Side-chain replacements in a minibinder against a DUF3127 protein

The target is a DUF3127 domain-containing protein from the PVC group of bacteria, and the sequence here may be just one domain of it.

Target sequence: MAAIYEYTGVVEKVLQLQTFASGFTKRDVVMTDDVGAESKWPNHIAFTFKKDAASMLDTVREGQRAKIRFAIDGREWTNPQGQVKYFTDLTGLKIEVLNADGSSTEPVPAPAEPDFPEDAGAIDDMPF

The site lies mostly on strands and loops, where the target offers aromatic residues (F20, F24, W77, F87) and basic ones (K26, K50, K51, R75, K85). All structures and outcomes here are computed, so each verdict comes from a prediction and none from an assay.

The binder has 64 residues and starts as: SSDDERDAILDRIDSDIKAMAESADTAEEFRASFLEMYKEMPEENKKAALDFYEYYLKEFEERN

Predicted complex (target, then binder):
């Protein structure tokens, strides 16, 4: 059984979805601590949501408080000079937006701007 | 299923190329490391690997 960890914090930034020609997708969310701007050394923690998990970030917005379940993935790489280097990634498995007591600091979850009407792409409204 | 196996292969290729980029001191070193892996890859993976490489190369050059 793989170890699953949890982190709770505030969404600092949701990065752009990366889509590769292979169909592989990934998307990062950057989290910071609840103590936020008052910290002299704030955290900036990137979690990577891959493949079908990347879509979980579609409804996540900056400033929301959220809990992320994640795995810790570590790799070793030996360069041509024989030096061993270690890389650690945080792979997001699930994200849950938290609203303590219905926080009023979060605007009603309406988009900051509505998307353009998708009439050109909406087939269910056929002209005939 | 084969889709799960394909996704795992792509995830590994992404991770390997990212590690190459983060360990390299120069773009020439990054390219050389990538080409060594690329030449030995099954043909079906080469297009995806090149796509990942181009992404990380762009970030590498912007960082420098």
């Amino acid at each position: 059984m793989a170890a699953i960890y949890e982190y709770t914090g505030v969404v600092e930034k949701v990065l752009q979805l990366q889509t590769f020609a292979s169909g592989f997708t990934k998307r990062d969310v950057v989290m910071t601590d609840d103590v936020g701007a008052e910290s002299k050394w704030p955290n900036h923690i990137a979690f990577t949501f891959k493949k079908d998990a990347a879509s979980m970030l579609d409804t996540v917005r900056e400033g929301q408080r959220a809990k992320i379940r994640f795995a810790i993935d570590g790799r070793e790489w030996t360069n041509p000079q024989g030096q061993v280097k270690y890389f650690t990634d945080l792979t997001g498995l699930k994200i849950e937006v938290l609203n303590a007591d219905g926080s009023s600091t979060e605007p009603v979850p309406a988009p900051a701007e509505p998307d353009f009407p998708e009439d050109a792409g909406a087939i269910d409204d056929m002209p005939f | 299923s084969s889709d799960d196996e394909r996704d795992a292969i792509l995830d590994r290729i992404d991770s390997d190329i990212k590690a190459m980029a983060e360990s390299a001191d120069t773009a020439e070193e990054f390219r050389a490391s990538f080409l060594e892996m690329y030449k030995e890859m099954p043909e079906e993976n080469k297009k995806a690997a090149l796509d990942f490489y181009e992404y990380y190369l762009k970030e590498f050059e912007e960082r420098n």

Each mutant is made from, and compared with, the best design so far, which I call the parent sequence.

The first mutant has L10H and R12E in helix 1. The starting design cannot be placed reliably on the target, so neither old residue has known partners. In terms of predicted binding, the pair is neither a gain nor a loss. Trading away a hydrophobic side chain and reversing a charge leaves the placement uncertain, and the parent sequence stays.

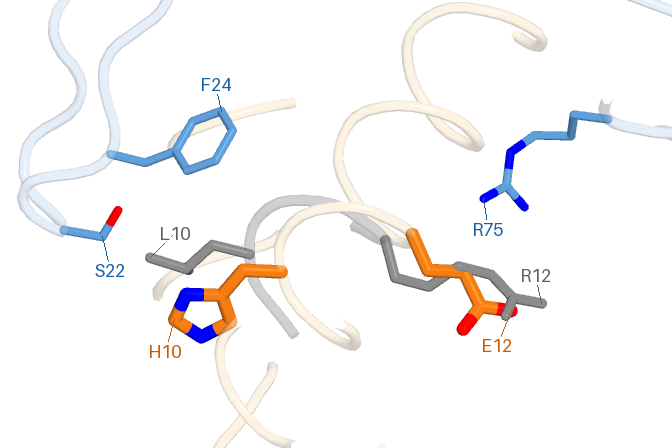
L10H and R12E are shown with target S22, F24 and R75, with old side chains gray, new ones orange and target residues blue. Throughout, dashed lines are the polar contacts of just the one model drawn; only those that persist from model to model count as bonds in the text.

Next come E29G in helix 2 and F52Y in helix 3, again with no dependable contacts to start from. For this binder, the replacements are predicted to hinder binding. Glycine may weaken the helix, but without a trustworthy complex that is a guess.

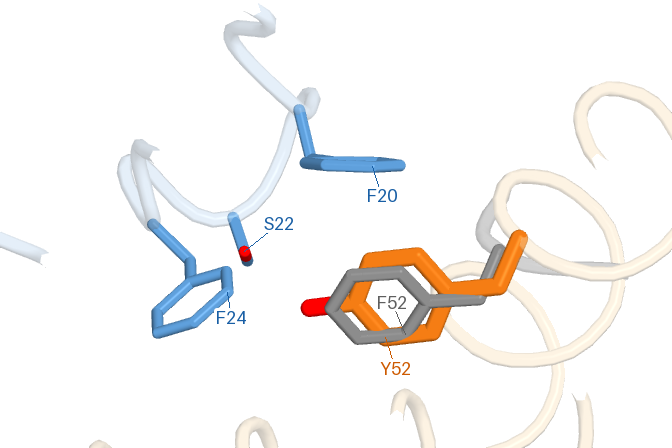
F52Y is shown with target F20, S22 and F24.

K18D reverses a charge in helix 1, while D51W and Y56E add one aromatic ring to helix 3 and remove another. The old residues' partners are unknown. Predicted affinity goes down. This mutant has no settled position either, so contacts cannot explain the loss.

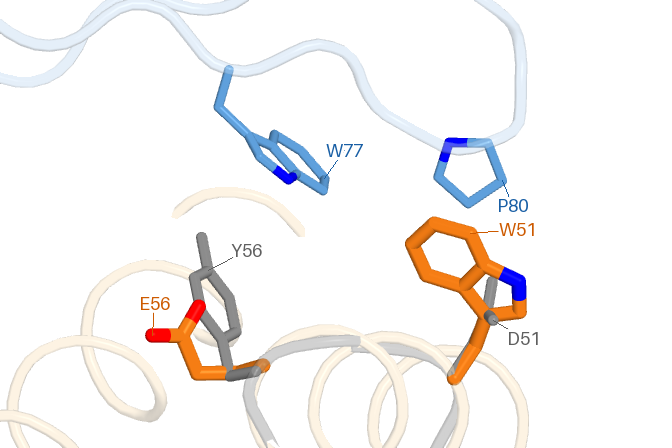
D51W and Y56E appear with target W77 and P80, with the old binder laid onto the new pose.

A48Y and D51W put two large rings on helix 3 of the same unplaced parent sequence. Given these replacements, binding is expected to diminish. The docking remains unresolved, and the cause with it.

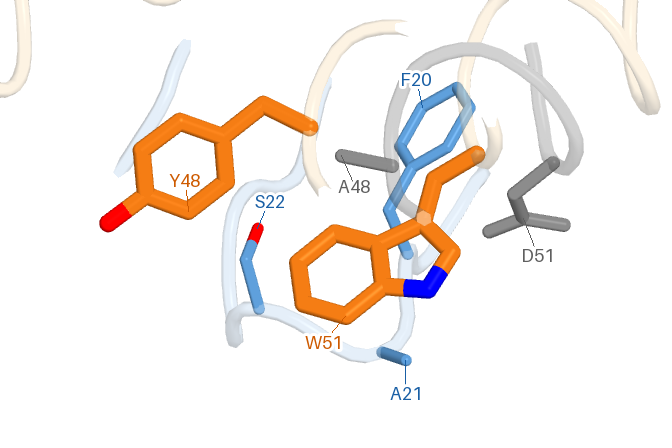
A48Y and D51W are shown with target F20, A21 and S22.

Still working from the starting design, the next mutant combines A19I and S23A in helix 1 with D25E in the following loop. Assessed in the model, it outperforms the parent sequence and takes its place. There is now a credible complex: I19 rests against target R75, W77 and F87, while A23 contacts the same two rings and makes a backbone hydrogen bond to target K85. E25 has no lasting partner. Extra nonpolar surface facing the aromatic patch plausibly anchors helix 1, though the three replacements are not separated.

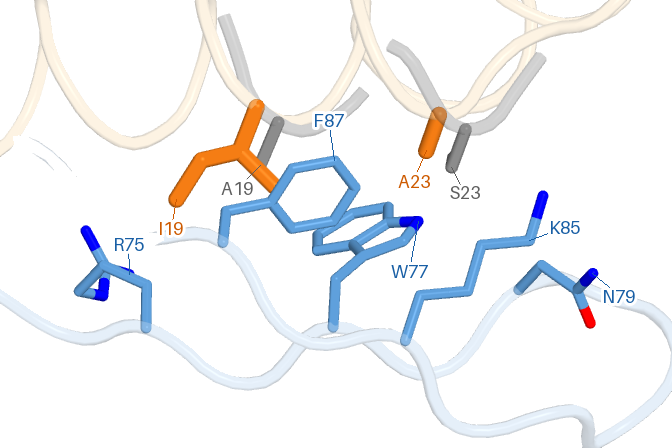
A19I and S23A are shown with target R75, W77, K85 and F87.

E22Y changes a helix 1 residue lying against target F87, and Y55L changes a helix 3 residue lying against target Q18 and F20. In terms of predicted binding, this is a step backward. The binder can no longer be placed with confidence, which suggests that at least one of the old side chains helps to seat it.

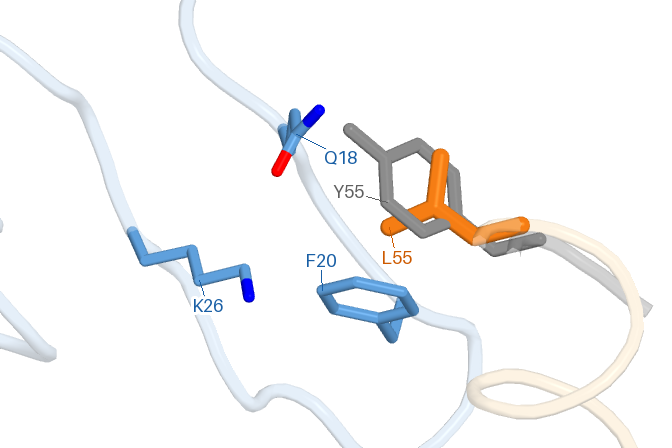
Y55L is shown with target Q18, F20 and K26.

I19T comes next, together with D51E. I19 contacts target R75, W77 and F87, while D51 touches target F20 and hydrogen bonds to the backbone of target A21. For this binder, the pair is modelled as binding-neutral, and it is not kept. T19 holds both rings but leaves target R75, which also loses its hydrogen bond from binder S15 and its unfavorable closeness to binder R12. E51 keeps the backbone bond and shifts its packing to target A21. Gains and losses may cancel.

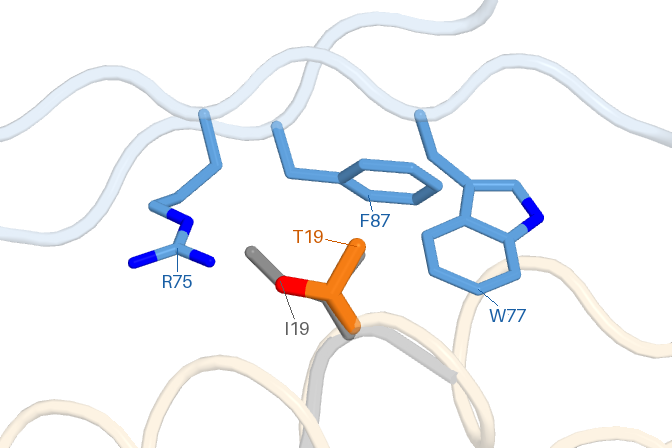
I19T is shown with target R75, W77 and F87.

A23G alone removes a methyl group from a residue that touches target W77 and F87 and bonds through the backbone to target K85. Predicted affinity goes up, and G23 joins the parent sequence. The hydrogen bond survives while the packing disappears, so the contacts do not account for the gain. Perhaps glycine lets this end of helix 1 settle more comfortably against the target.

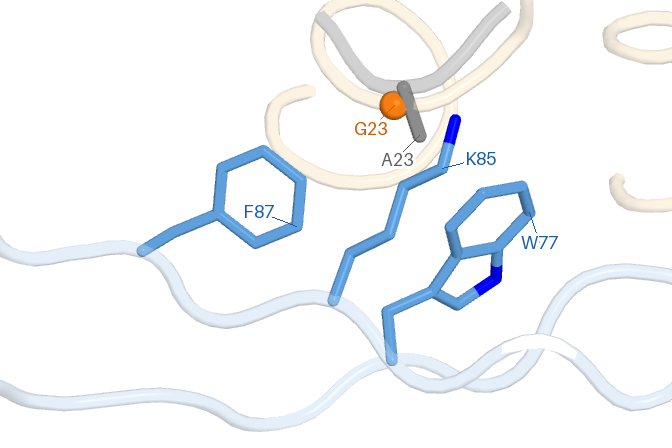
A23G is shown with target W77, K85 and F87.

E25A in the loop and E59Q in helix 3 neutralize two acids that only graze target K85 and Q18, respectively. Given this pair, the model expects unaltered binding, and the parent sequence stays. Neither new residue holds a steady contact, consistent with both positions being peripheral.

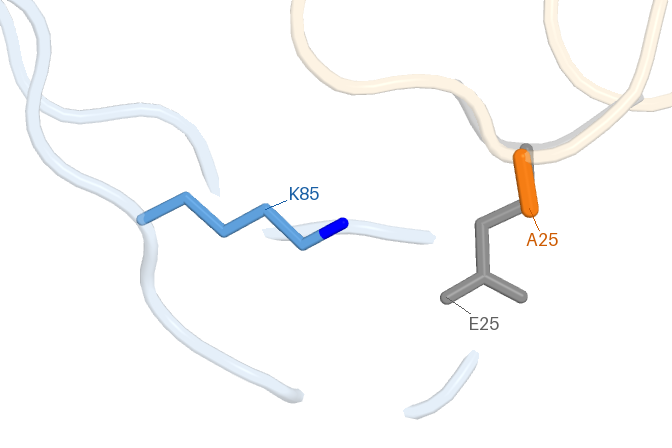
E25A is shown with target K85.

E29V and S33M both fall in helix 2, where E29 leans on target P80 and S33 just brushes target W77 and P80. On assessment, the mutant is predicted to underperform the parent sequence. Yet V29 keeps the proline contact, M33 packs against both target residues, and binder K18 moves away from the like charge of target K26. Those contacts look favorable, so the cost may lie in crowding or in losing the acid.

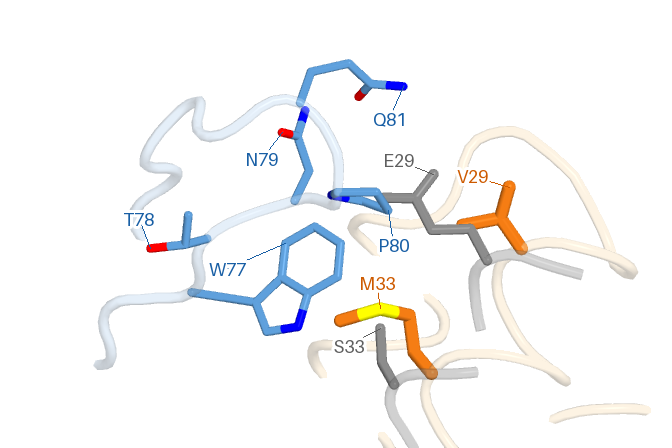
E29V and S33M are shown with target W77, N79, P80 and Q81.

R6T and S33F pair a helix 1 position that has no stable partner with that same lightly touching serine. In terms of computed binding, the mutant falls behind the parent sequence. F33 lies against target W77, N79 and P80, but binder E29 loses target P80 and binder Y55 loses a hydrogen bond to target Q18. Both large residues tried at position 33 accompany a loss, so bulk here may nudge the binder out of position, although neither is tested alone.

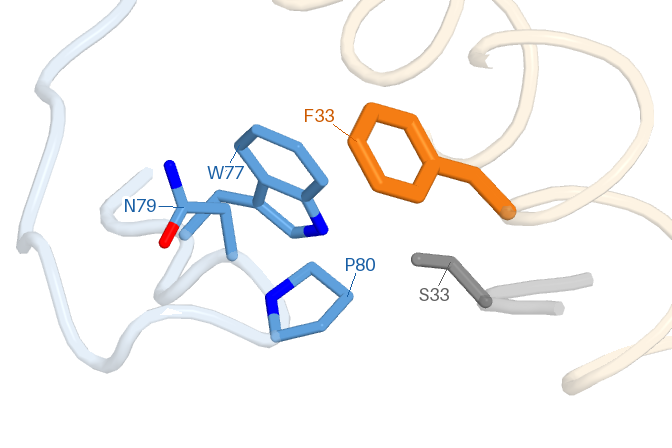
S33F is shown with target W77, N79 and P80.

The next mutant combines D3K with I19T in helix 1. D3 has no regular contact, and I19 sits against target R75, W77 and F87. For this binder, the combination is predicted to help binding, and both replacements are carried forward. K3 just reaches target D52. T19 keeps the isoleucine's partners and adds a hydrogen bond to target R75. That arginine trades its bonds with binder S15 and D16 for a salt bridge with binder E22, and now lies near binder K18 instead of R12. Threonine's methyl and hydroxyl may suit this mixed surface, but its earlier appearance was neutral, so the companion replacement or G23 may matter.

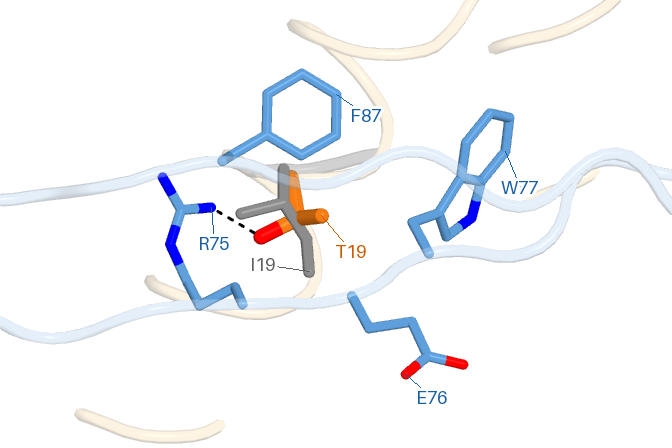
I19T is shown with target R75, E76, W77 and F87.

T19Q, F52L and Y55M change that threonine and two helix 3 aromatics: F52, which contacts target F20 and F24, and Y55, which contacts target Q18 and F20. Predicted affinity drops sharply, and no reliable complex remains. Disturbing both aromatic patches of the target at once probably leaves too little to hold the binder, though the blame cannot be divided.

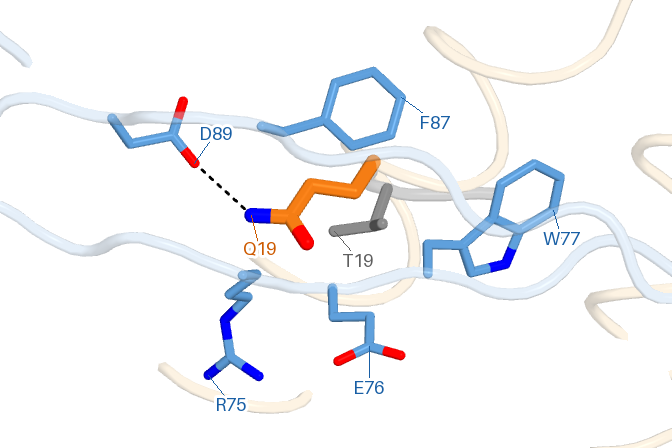
T19Q is shown with target R75, W77, F87 and D89.

S15T alters a helix 1 serine in glancing contact with target R75, and Y55H alters the tyrosine against target Q18 and F20. Given these two, binding is expected to improve, and the mutant becomes the parent sequence. T15 now packs against target R75, while H55 hydrogen bonds to target Q18 and stays on target F20. The added methyl may fill a gap, and the compact polar ring may suit a spot between an amide and an aromatic. Either could supply the gain.

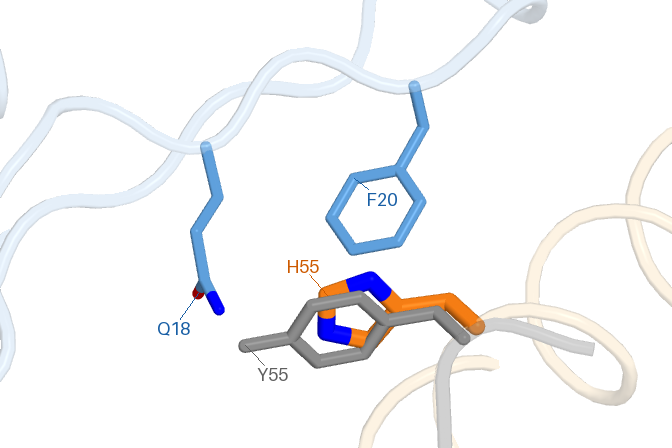
Y55H is shown with target Q18 and F20.

G23A and H55Y restore two earlier residues. G23 offers only its backbone bond to target K85, and H55 engages target Q18 and F20. Assessed computationally, this binder does worse than the parent sequence. A23 regains target W77 and F87, and binder S33 also meets that tryptophan, but Y55 packs without the hydrogen bond to target Q18. The result agrees with the earlier preference for glycine, and the missing bond may contribute.

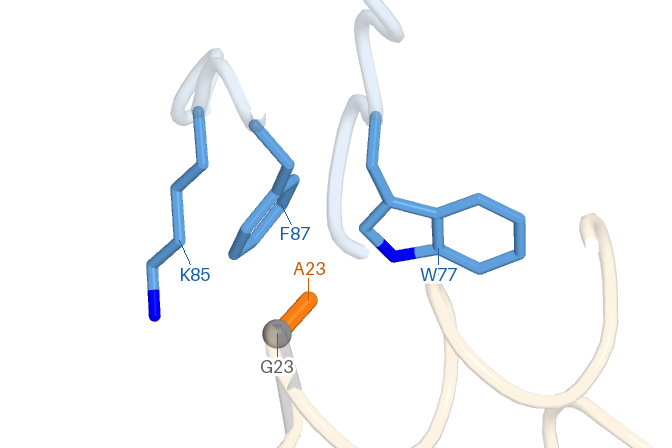
G23A appears with target W77, K85 and F87, with the old binder laid onto the new pose.

H55F and Y56N replace helix 3 neighbors that hydrogen bond to target Q18 and K26, respectively. In terms of modelled binding, the pair loses ground. F55 keeps only target F20, and N56 has no consistent partner. Phenylalanine lacks a polar group and asparagine is probably too short, so the loss of these bonds is a reasonable explanation.

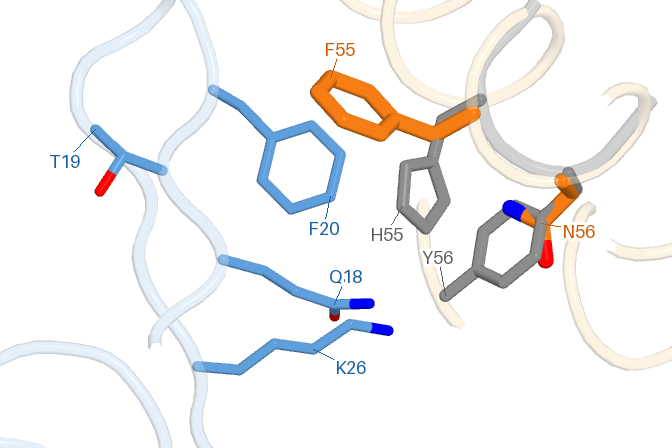
H55F and Y56N are shown with target Q18, F20 and K26.

D11I is a single replacement in helix 1, where the aspartate lies against target F24 and forms salt bridges with target K50 and K51. For this binder, it is predicted to weaken binding. I11 contacts target F24 and K51 but cannot pair with a charge. Binder D7 picks up a salt bridge to target K51, while binder H55 loses its bond to target Q18. The lysine pair seems to want an acid at position 11, and new contacts elsewhere do not make up for it.

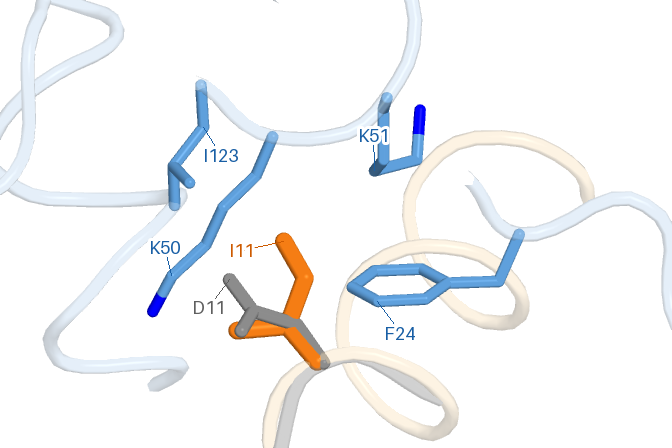
D11I appears with target F24, K50 and K51, with the old binder laid onto the new pose.

D51E comes with H55Y in the next mutant. D51 touches target F20 and A21 and bonds to the latter's backbone, while H55 engages target Q18 and F20. Computed affinity goes down. E51 keeps its interactions with target A21 but leaves target F20, as it did before. Y55 retains the bond to target Q18 this time, so that bond alone is not enough. One or both longer side chains may fit less well, although E51 was tolerated alongside I19T.

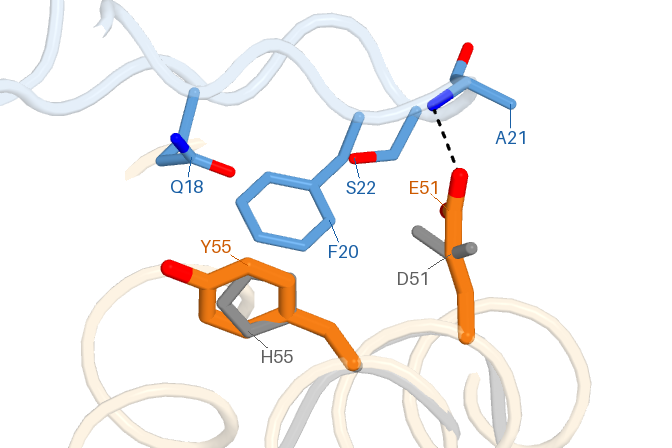
D51E and H55Y are shown with target Q18, F20, A21 and S22.

T15H, D51W and F52W enlarge three interface residues: T15 against target R75, D51 against target F20 and A21, and F52 against target F20 and F24. Assessed in the model, the mutant falls far short of the parent sequence. All that packing persists, and W52 adds target A21. However, W51 lacks the backbone hydrogen bond, binder L10 leaves target S22, and binder H55 loses its bond to target Q18. Adjacent tryptophans may be too bulky for this target loop.

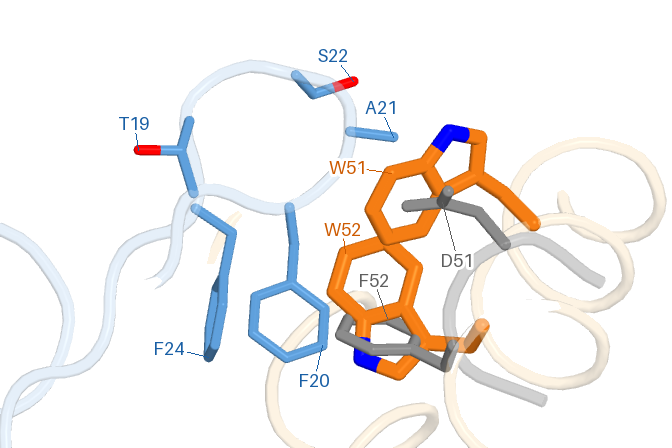
D51W and F52W are shown with target F20, A21, S22 and F24.

The best design overall is the one formed when S15T and Y55H are added. It differs from the start by D3K, S15T, A19T, S23G, D25E and Y55H, and is predicted to bind far better, with moderate confidence in the interface.

Final sequence: SSKDERDAILDRIDTDIKTMAEGAETAEEFRASFLEMYKEMPEENKKAALDFYEHYLKEFEERN

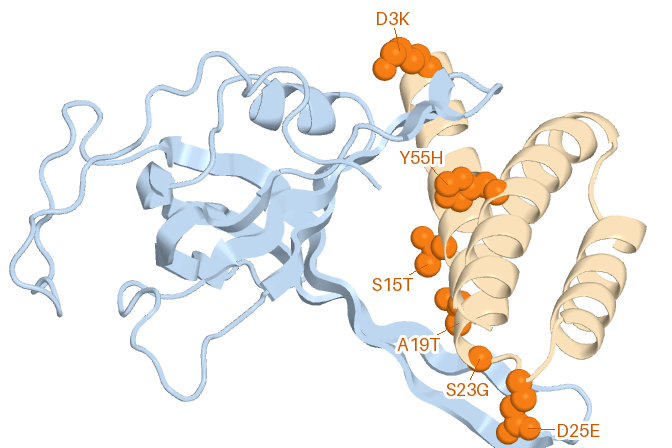
The whole final complex is shown with the target pale blue, the binder pale orange and the side chains that differ from the start as orange spheres.

The predictions favor a binder that covers the target's two aromatic patches and pairs acids with the nearby lysines. On helix 1, that means L10 against target F24, D11 bridging to target K50 and K51, and D14 bridging to target K26, with K18 pairing with target D89. Further along, they favor modest side chains: threonine at 15 against target R75, threonine or isoleucine at 19 against target W77 and F87, and glycine at 23 beside target K85. Only the preferences for D11 and G23 rest on single replacements, and the others are inferred from combinations or modelled contacts.

On helix 3, the favored set is a short acid at 51 for the backbone of target A21, phenylalanine at 52 for target F20 and F24, histidine at 55 for target Q18 and F20, and tyrosine at 56 to reach target K26. The predictions disfavor designs that put bulk at 33 or tryptophan at 51, swap the acid at 11 for a hydrophobic residue, or strip the polar rings from 55 and 56. On this surface, extra packing is not expected to compensate for lost salt bridges and hydrogen bonds.